Tuning a minibinder against RelE

The binder in this study covers a patch of the bacterial translation repressor RelE formed by two helices and the short turn between them. Acidic side chains run through and beside the turn, a proline, a valine and a leucine offer a small hydrophobic surface, and arginines sit at one edge. Every structure and every effect on binding described here is predicted by computation rather than measured.

The target sequence: MKTAWTLEARIDRSEIYTRIEDDDPVAALNMDELFEKRAADLIKHSMLGRAGRVSGTRELVVHPNYILIYDIAGDTIRILRVLHAAQHWPSKKH

The starting design, a 65-residue minibinder: DAERREKEAGKAILPMLREILAENPDISPEEFGRILRERVEAAGLPPSAFSLASRMLKYVIRMRQ

This is the structural model for those sequences.
């Protein structure tokens, strides 16, 4: 098993980091390192998250304010999004 | 206290990282680390700031890949 971060998930991580960084660069760093660690935990525990709101996805609460959305494609755990826990997702398509 | 001092060190290191990248957009990780260490030393930051600078550098390098 291995992890892969989608472009959307990488953008999510970057936006979260930037939002925190201006006030507290250390807190921003701690949060991003937590995301990386919790995604790595899925390598040995791929079913750790709950069945997600979107069929075929799973959701791992990694912090009271943040969840990882992921799926399992063959031997790869794909991190699809990093969302604030109160955030609406998925956005309605047209 | 120690948490406050670390936060202040992070705020001092952040512009150093940004300046180095602005001056050297294609800098190698090795050269980036060398220059950053020199600036942290020159600013008179405490020894604990070197480990923090290393963590911040790792993030920056990863995000540029």
């Amino acid at each position: 098993m291995k992890t892969a971060w989608t472009l959307e998930a990488r953008i999510d991580r970057s936006e979260i980091y930037t939002r925190i960084e201006d006030d507290d660069p250390v807190a921003a760093l701690n949060m991003d390192e937590l995301f990386e660690k919790r995604a790595a935990d899925l390598i040995k525990h791929s079913m750790l998250g709950r069945a997600g709101r979107v069929s075929g996805t799973r959701e791992l609460v990694v912090h009271p304010n943040y969840i990882l959305i992921y799926d399992i494609a063959g031997d790869t755990i794909r991190i699809l999004r990093v969302l604030h826990a109160a955030q609406h997702w998925p956005s309605k398509k047209h | 206290d120690a948490e406050r001092r670390e936060k202040e060190a992070g705020k001092a290191i952040l512009p150093m990282l940004r300046e180095i990248l602005a001056e050297n957009p294609d800098i190698s990780p090795e050269e980036f680390g060398r220059i950053l260490r020199e600036r942290v030393e020159a600013a008179g930051l405490p020894p604990s700031a070197f480990s923090l600078a290393s963590r911040m550098l790792k993030y920056v390098i990863r995000m540029r890949q």

The binder meets RelE with its first and third helices. Each variant is made from, and compared with, the best design so far, called the template.

1. What do p.Ile61Leu and p.Arg62Trp do near the end of helix 3? Result: The pair is predicted to be harmless but no real help, so the template stays. Binder position 61 has no steady contact with RelE as either residue. Binder Arg62 forms a salt bridge with target Asp32 but lies near the like charge of target Arg13, whereas tryptophan rests against target Arg10 and Arg13. Losing the bridge may offset the new packing and the relief from repulsion.

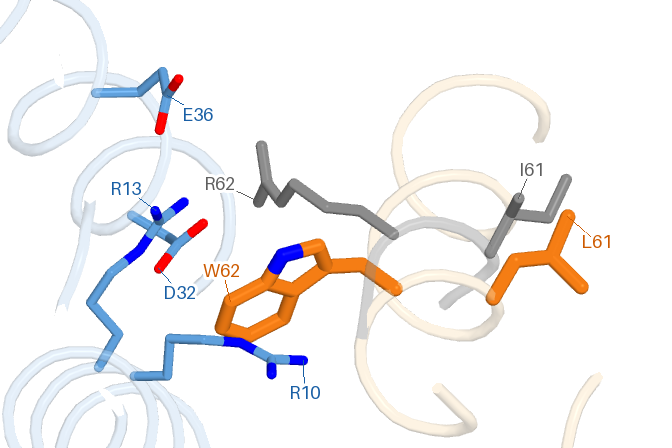
Mutations p.Arg62Trp and p.Ile61Leu, with old side chains in gray, new ones in orange, and target Arg10, Arg13, Asp32 and Glu36 in blue. Dashes in these pictures mark polar contacts in a single prediction; the description keeps to bonds found in a majority of the models.

2. How does the design fare with p.Lys11Asn in helix 1 and p.Arg55Trp in helix 3? Result: This variant is predicted to weaken binding greatly. In the template, Lys11 lies against target Pro25, while Arg55 touches target Leu29, hydrogen-bonds to Asn30 and forms a salt bridge with Glu33. The variant cannot be placed reliably on RelE. Tryptophan lacks the charge for that bridge, a plausible cause, though either mutation could contribute.

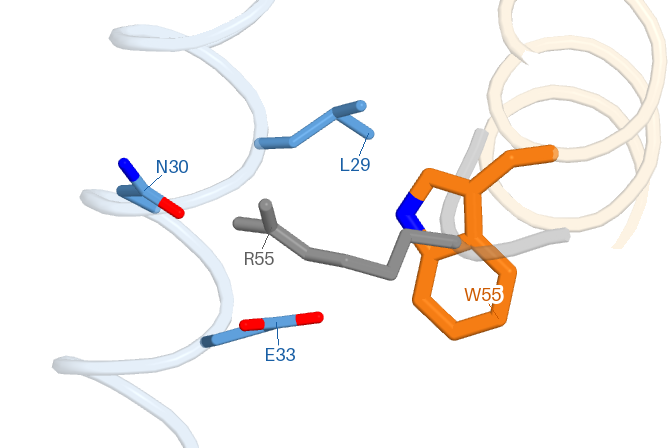
Mutation p.Arg55Trp beside target Leu29, Asn30 and Glu33.

3. What follows from p.Leu14Ser in helix 1 and p.Glu38Ala in helix 2? Result: The pair is computed to be favorable, and both mutations enter the template. Binder Leu14 rests against target Glu21, and serine turns that contact into a hydrogen bond. A hydroxyl probably suits the carboxylate better than a hydrocarbon does. Binder Arg62 also gains contact with target Glu36. Position 38 makes no steady contact before or after, but its share of the effect cannot be separated out.

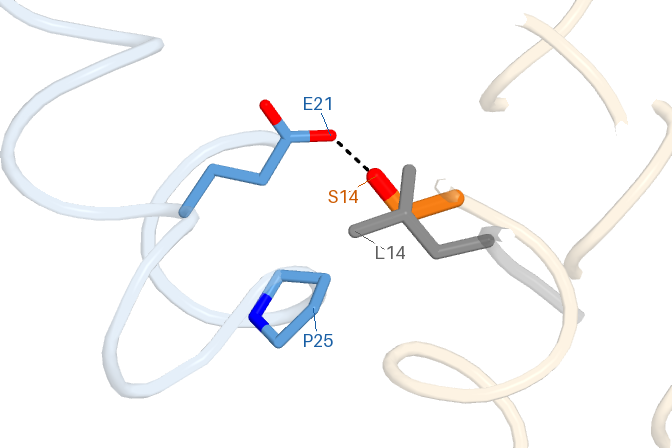
Mutation p.Leu14Ser with target Glu21 and Pro25.

4. What if helix 3 carries p.Arg55Tyr and p.Tyr59Arg? Result: The swap is predicted to be very harmful. Binder Arg55 normally engages target Leu29, Asn30 and Glu33, and binder Tyr59 lies against target Tyr17 and Asp32. With the two exchanged, no dependable bound arrangement emerges. The net charge is the same, which suggests that the placement of these side chains matters.

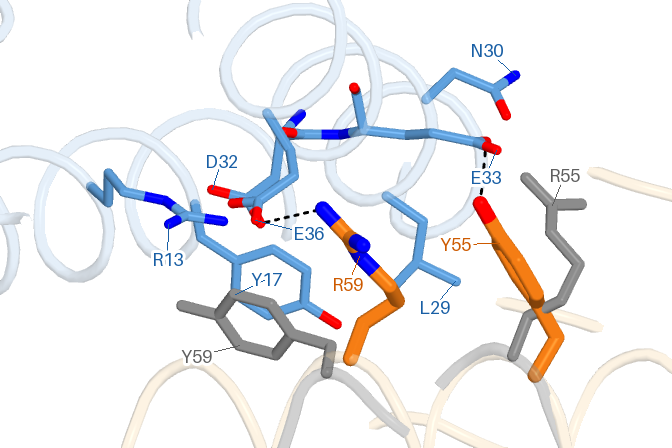
Mutations p.Tyr59Arg and p.Arg55Tyr among target residues including Tyr17, Leu29, Asp32 and Glu33.

5. How do p.Arg55Asn and p.Met63Arg affect the design? Result: Together they are computed to be strongly unfavorable. The template's Met63, at the end of helix 3, leans on target Arg13, but the variant's position is too uncertain to assign new contacts. Asparagine is short and neutral, so it probably cannot replace the link from binder Arg55 to target Glu33. This pair does not isolate either mutation.

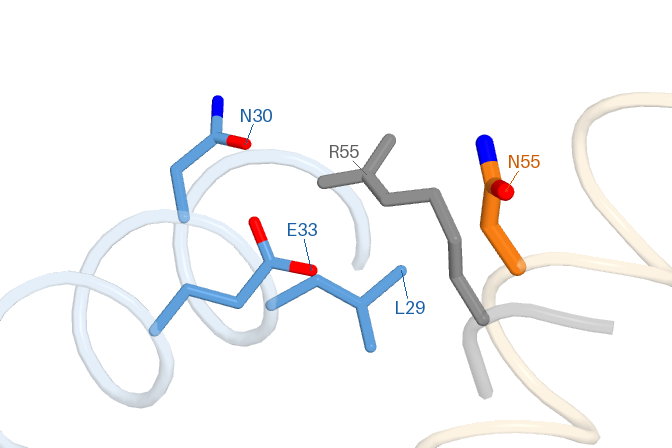
Mutation p.Arg55Asn near target Leu29, Asn30 and Glu33.

6. What is the effect of p.Ser14Leu with p.Met56Gln? Result: Predicted binding weakens sharply. Binder Ser14 gives up the hydroxyl that bonds to target Glu21, while the replaced Met56, in helix 3, only grazes target Tyr17, Glu21, Pro25 and Leu29. The variant has no convincing placement. Since the starting design docks with Leu14, suspicion falls mainly on the polar glutamine.

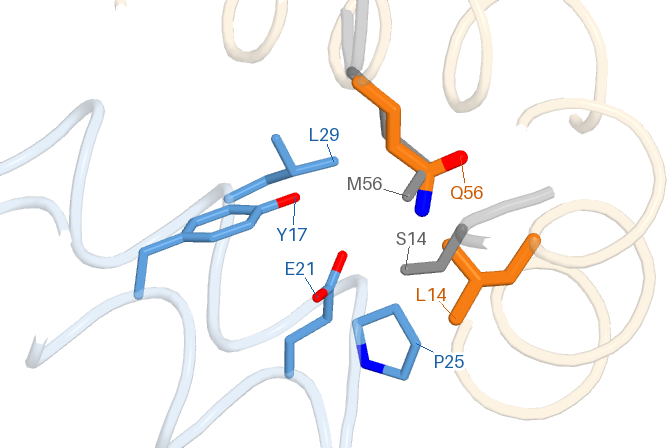
Mutations p.Met56Gln and p.Ser14Leu with target Tyr17, Glu21, Pro25 and Leu29.

7. What happens with two leucines, p.Lys11Leu and p.Met63Leu? Result: The combination is predicted to weaken binding. Binder Leu11 keeps the lysine's contact with target Pro25, but position 63 trades packing against target Arg13 for a faint touch on target Ser14. Binder Tyr59 gains contact with target Leu29. The cost may come from looser packing at 63 or from removing a positive charge near the acidic turn.

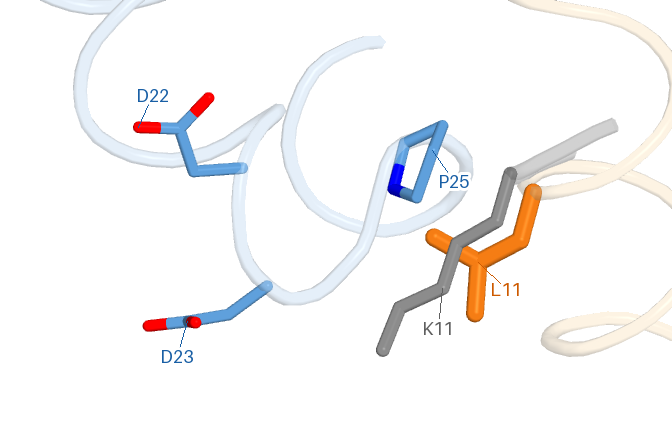
Mutation p.Lys11Leu beside target Asp22, Asp23 and Pro25.

8. How does helix 1 respond to p.Gly10Ile and p.Lys11Ala? Result: The variant is computed to be highly unfavorable. Binder Gly10 just brushes target Pro25, whereas isoleucine presses against Pro25 and Val26. Alanine at 11 loses the lysine's contact with Pro25. Although binder Met56 gains packing with target Leu29, binder Lys7, Ser14 and Leu52 lose interactions with target Asp24, Glu21 and Val26, respectively. The added bulk may shift the binder out of its seat.

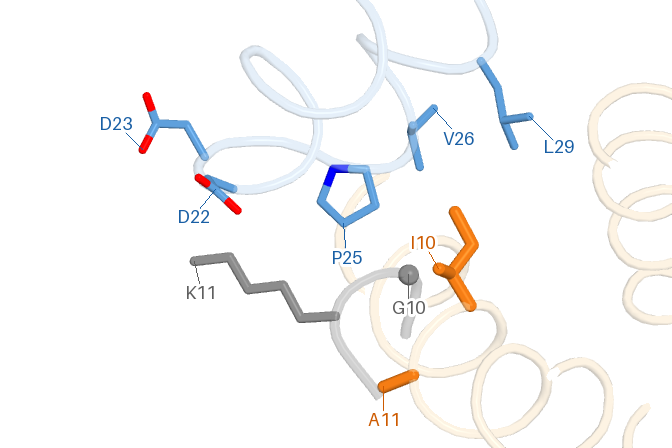
Mutations p.Gly10Ile and p.Lys11Ala with target Asp22, Asp23, Pro25, Val26 and Leu29.

9. What does p.Lys11Arg do alone? Result: It is predicted to strengthen binding greatly and joins the template. Arginine keeps the contact with target Pro25 and adds a hydrogen bond to the backbone of target Asp23. Binder Ser14 and Met56 also settle against Pro25. Since lysine is positive too, the gain probably comes from arginine's reach and hydrogen-bonding geometry, which asparagine, leucine and alanine also lack.

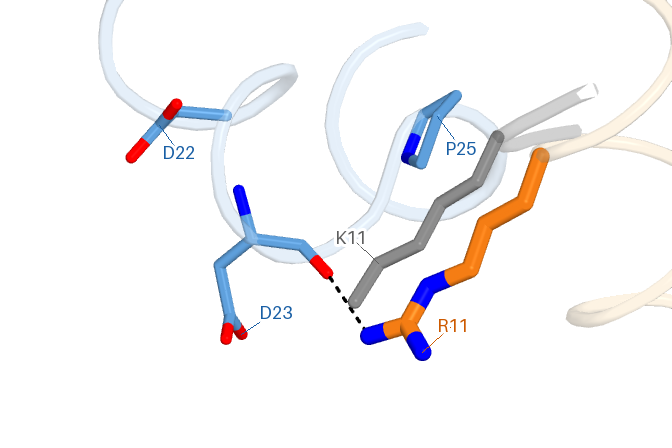
Mutation p.Lys11Arg beside target Asp22, Asp23 and Pro25.

10. What comes of combining p.Arg62Trp and p.Met63Arg? Result: The pair is predicted to be helpful, and both are carried forward. Binder position 62 gives up its salt bridge, now with target Glu36, and sheds the like charge near target Arg13. Tryptophan lies against target Arg10 and Arg13, and its backbone hydrogen-bonds to Arg10. Position 63 exchanges packing against Arg13 for a hydrogen bond to target Ser14, while binder Met56 eases off target Pro25. Aromatic rings often pair well with arginine, but Trp62 brings no net gain in variant 1, so neither mutation can take sole credit.

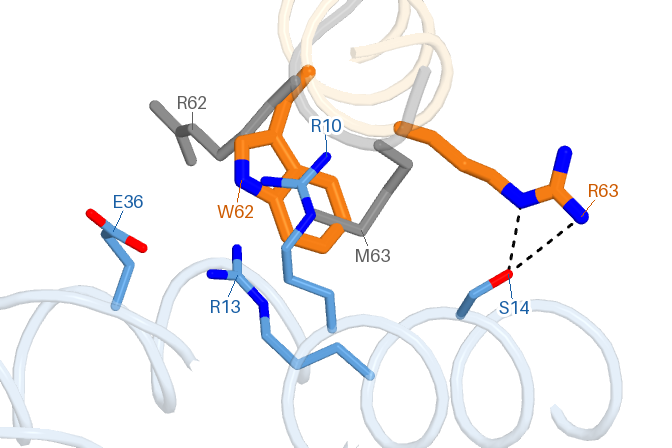
Mutations p.Arg62Trp and p.Met63Arg with target Arg10, Arg13, Ser14 and Glu36.

11. How does p.Lys7Arg play out in helix 1? Result: It is computed to be strongly unfavorable. Binder Lys7 lies against target Asp24 and forms a salt bridge with it, whereas arginine merely skims target Asp24 and Val26. The broader charged group apparently fits poorly here. The same substitution can thus have opposite effects one helical turn apart.

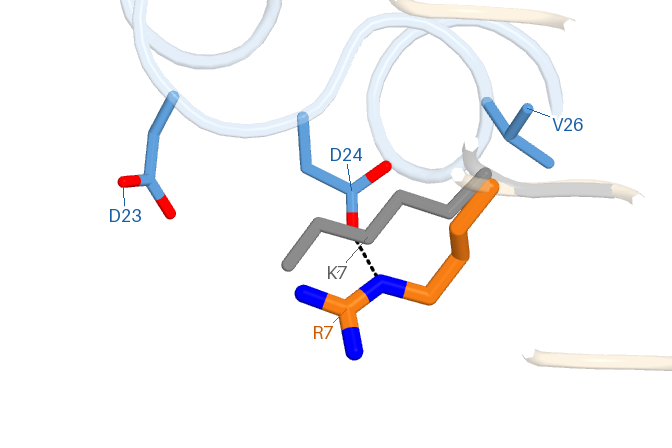
Mutation p.Lys7Arg near target Asp23, Asp24 and Val26.

12. What about p.Ser14Arg together with p.Arg55Gln? Result: These mutations are predicted to weaken binding severely. Binder Ser14 fits against target Glu21 and Pro25, where arginine may be too large. Glutamine at 55 can make hydrogen bonds but cannot keep the salt bridge to target Glu33. No trustworthy model of the complex emerges, so both explanations remain inferences.

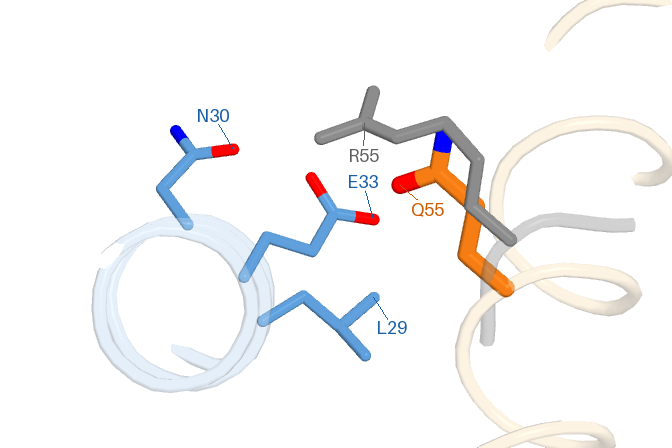
Mutation p.Arg55Gln with target Leu29, Asn30 and Glu33.

13. What changes with p.Lys7Ser and p.Arg63Trp? Result: The pair is predicted to be very harmful. Binder Ser7 hydrogen-bonds to target Asp24 in place of the salt bridge. Binder Trp63 replaces the hydrogen bond to target Ser14 with packing against target Arg13, Ser14 and Tyr17, and its neighbor Trp62 loses hold of target Arg10. Binder Met56 and Tyr59 gain contacts, but these seem unable to repay the losses at both ends of the interface.

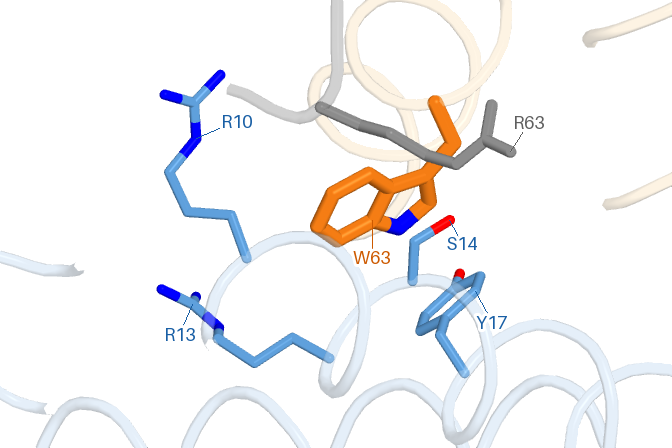
Mutation p.Arg63Trp among target Arg10, Arg13, Ser14 and Tyr17.

14. What does an acid in helix 3, p.Met56Asp, do? Result: It is computed to be highly unfavorable. Binder Met56 makes only glancing contact with target Tyr17, Pro25 and Leu29, yet with aspartate the binder has no reliable placement. A carboxylate probably pays heavily for shedding water in this largely nonpolar spot, and the acidic surface nearby may repel it.

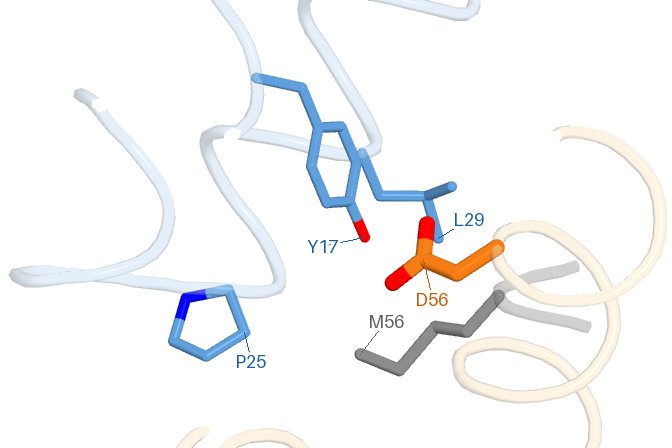
Mutation p.Met56Asp, overlaid on the template's pose, with target Tyr17, Pro25 and Leu29.

15. How do p.Leu52Phe and p.Met56Lys fare in helix 3? Result: They are predicted to weaken binding greatly. Binder Leu52 touches target Val26, and phenylalanine extends this to Pro25 and Leu29. Binder Lys56 hydrogen-bonds to target Tyr17, pairs with Glu21 and rests on Leu29. However, binder Arg18 loses its own salt bridge to target Glu21, and binder Ser14 loses its packing with Pro25. The new contacts alone do not explain the drop; competition for Glu21 or the cost of burying a charge might.

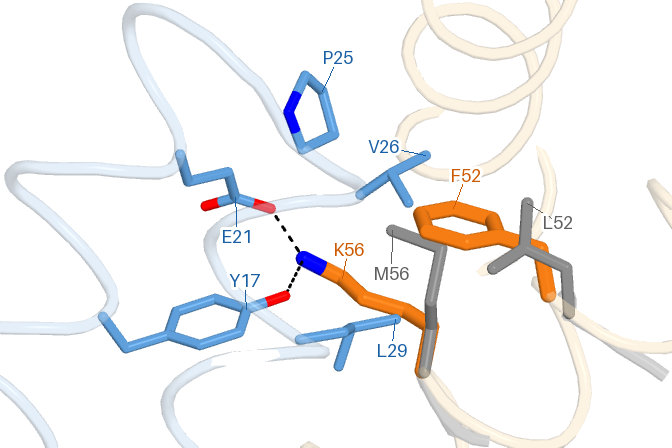
Mutations p.Leu52Phe and p.Met56Lys with target Tyr17, Glu21, Pro25, Val26 and Leu29.

16. What happens with a small side chain, p.Met56Ala? Result: The mutation is computed to be unfavorable. Alanine sits against target Leu29 but lacks methionine's light contacts with target Tyr17 and Pro25. It costs less than aspartate or the variants carrying glutamine or lysine, which suggests that this position prefers a nonpolar side chain long enough to fill the space.

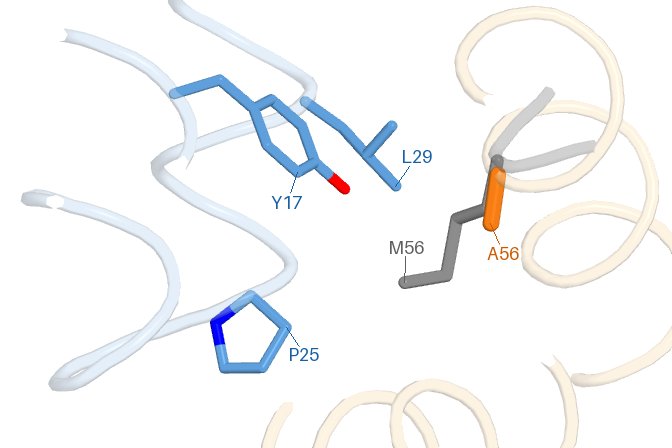
Mutation p.Met56Ala beside target Tyr17, Pro25 and Leu29.

17. What does p.Arg55Tyr do by itself? Result: It is predicted to be severely harmful. Without the arginine that spans target Leu29, Asn30 and Glu33, the binder again cannot be positioned with confidence. This mutation alone could account for variant 4. A neutral ring presumably cannot combine packing, hydrogen bonding and charge pairing as arginine does.

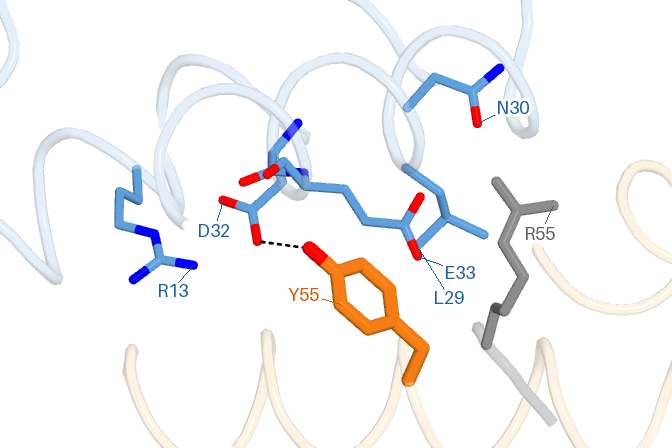
Mutation p.Arg55Tyr with target Arg13, Leu29, Asn30, Asp32 and Glu33.

18. How does the design take p.Lys7Leu? Result: The mutation is predicted to weaken binding, and the template stays. Leucine still lies against target Asp24 but cannot form lysine's salt bridge. The penalty is smaller than with arginine, perhaps because leucine preserves the packing while arginine loses both interactions.

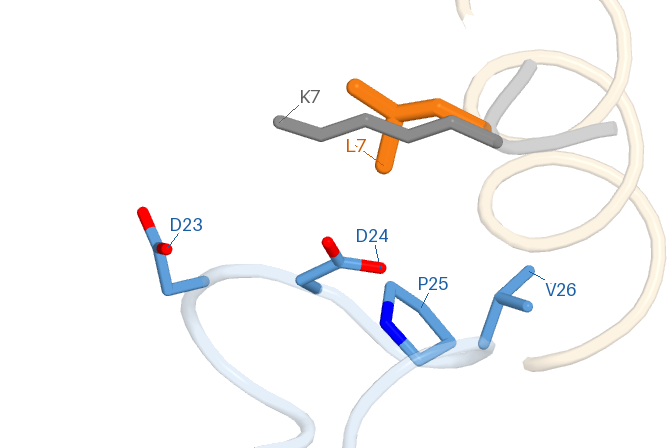
Mutation p.Lys7Leu near target Asp23, Asp24, Pro25 and Val26.

The best design overall is variant 10, which carries p.Lys11Arg, p.Leu14Ser, p.Glu38Ala, p.Arg62Trp and p.Met63Arg. It is predicted to bind far more strongly than the starting design, and its interface is modelled with confidence.

The final sequence: DAERREKEAGRAISPMLREILAENPDISPEEFGRILRARVEAAGLPPSAFSLASRMLKYVIWRRQ

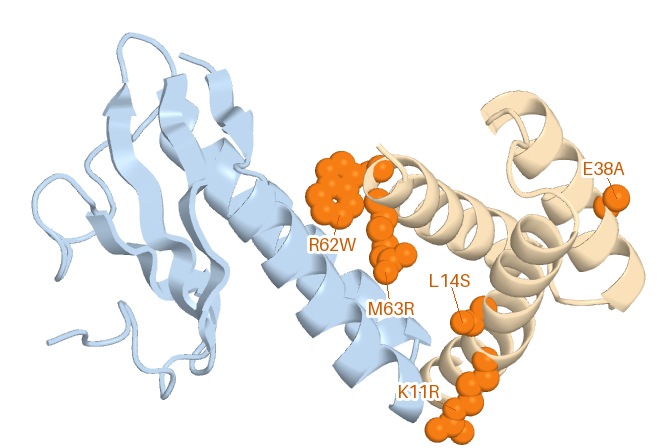
The final complex, with RelE in pale blue, the binder in pale orange and the side chains that differ from the start as orange spheres.

So what does RelE want from a binder? On helix 1, the predictions favor precisely fitted polar partners for the acidic turn: Lys7 for target Asp24, Arg11 for the backbone of target Asp23 and the ring of Pro25, and a small Ser14 alongside Arg18 for target Glu21. On helix 3, they favor Arg55 across target Leu29, Asn30 and Glu33, with a long, nonpolar methionine at 56. Binder Leu52 and Tyr59 supply packing against target Val26 and Tyr17, though neither is tested alone. Binder Trp62 and Arg63 are favored as a pair beside target Arg10, Arg13 and Ser14.

The predictions argue against replacing binder Arg55 or Lys7, against shrinking position 56 or making it polar, and, less certainly, against bulk at position 10. They also caution that a similar side chain is not always a safe substitute, and that new contacts may be worth little if they displace existing ones.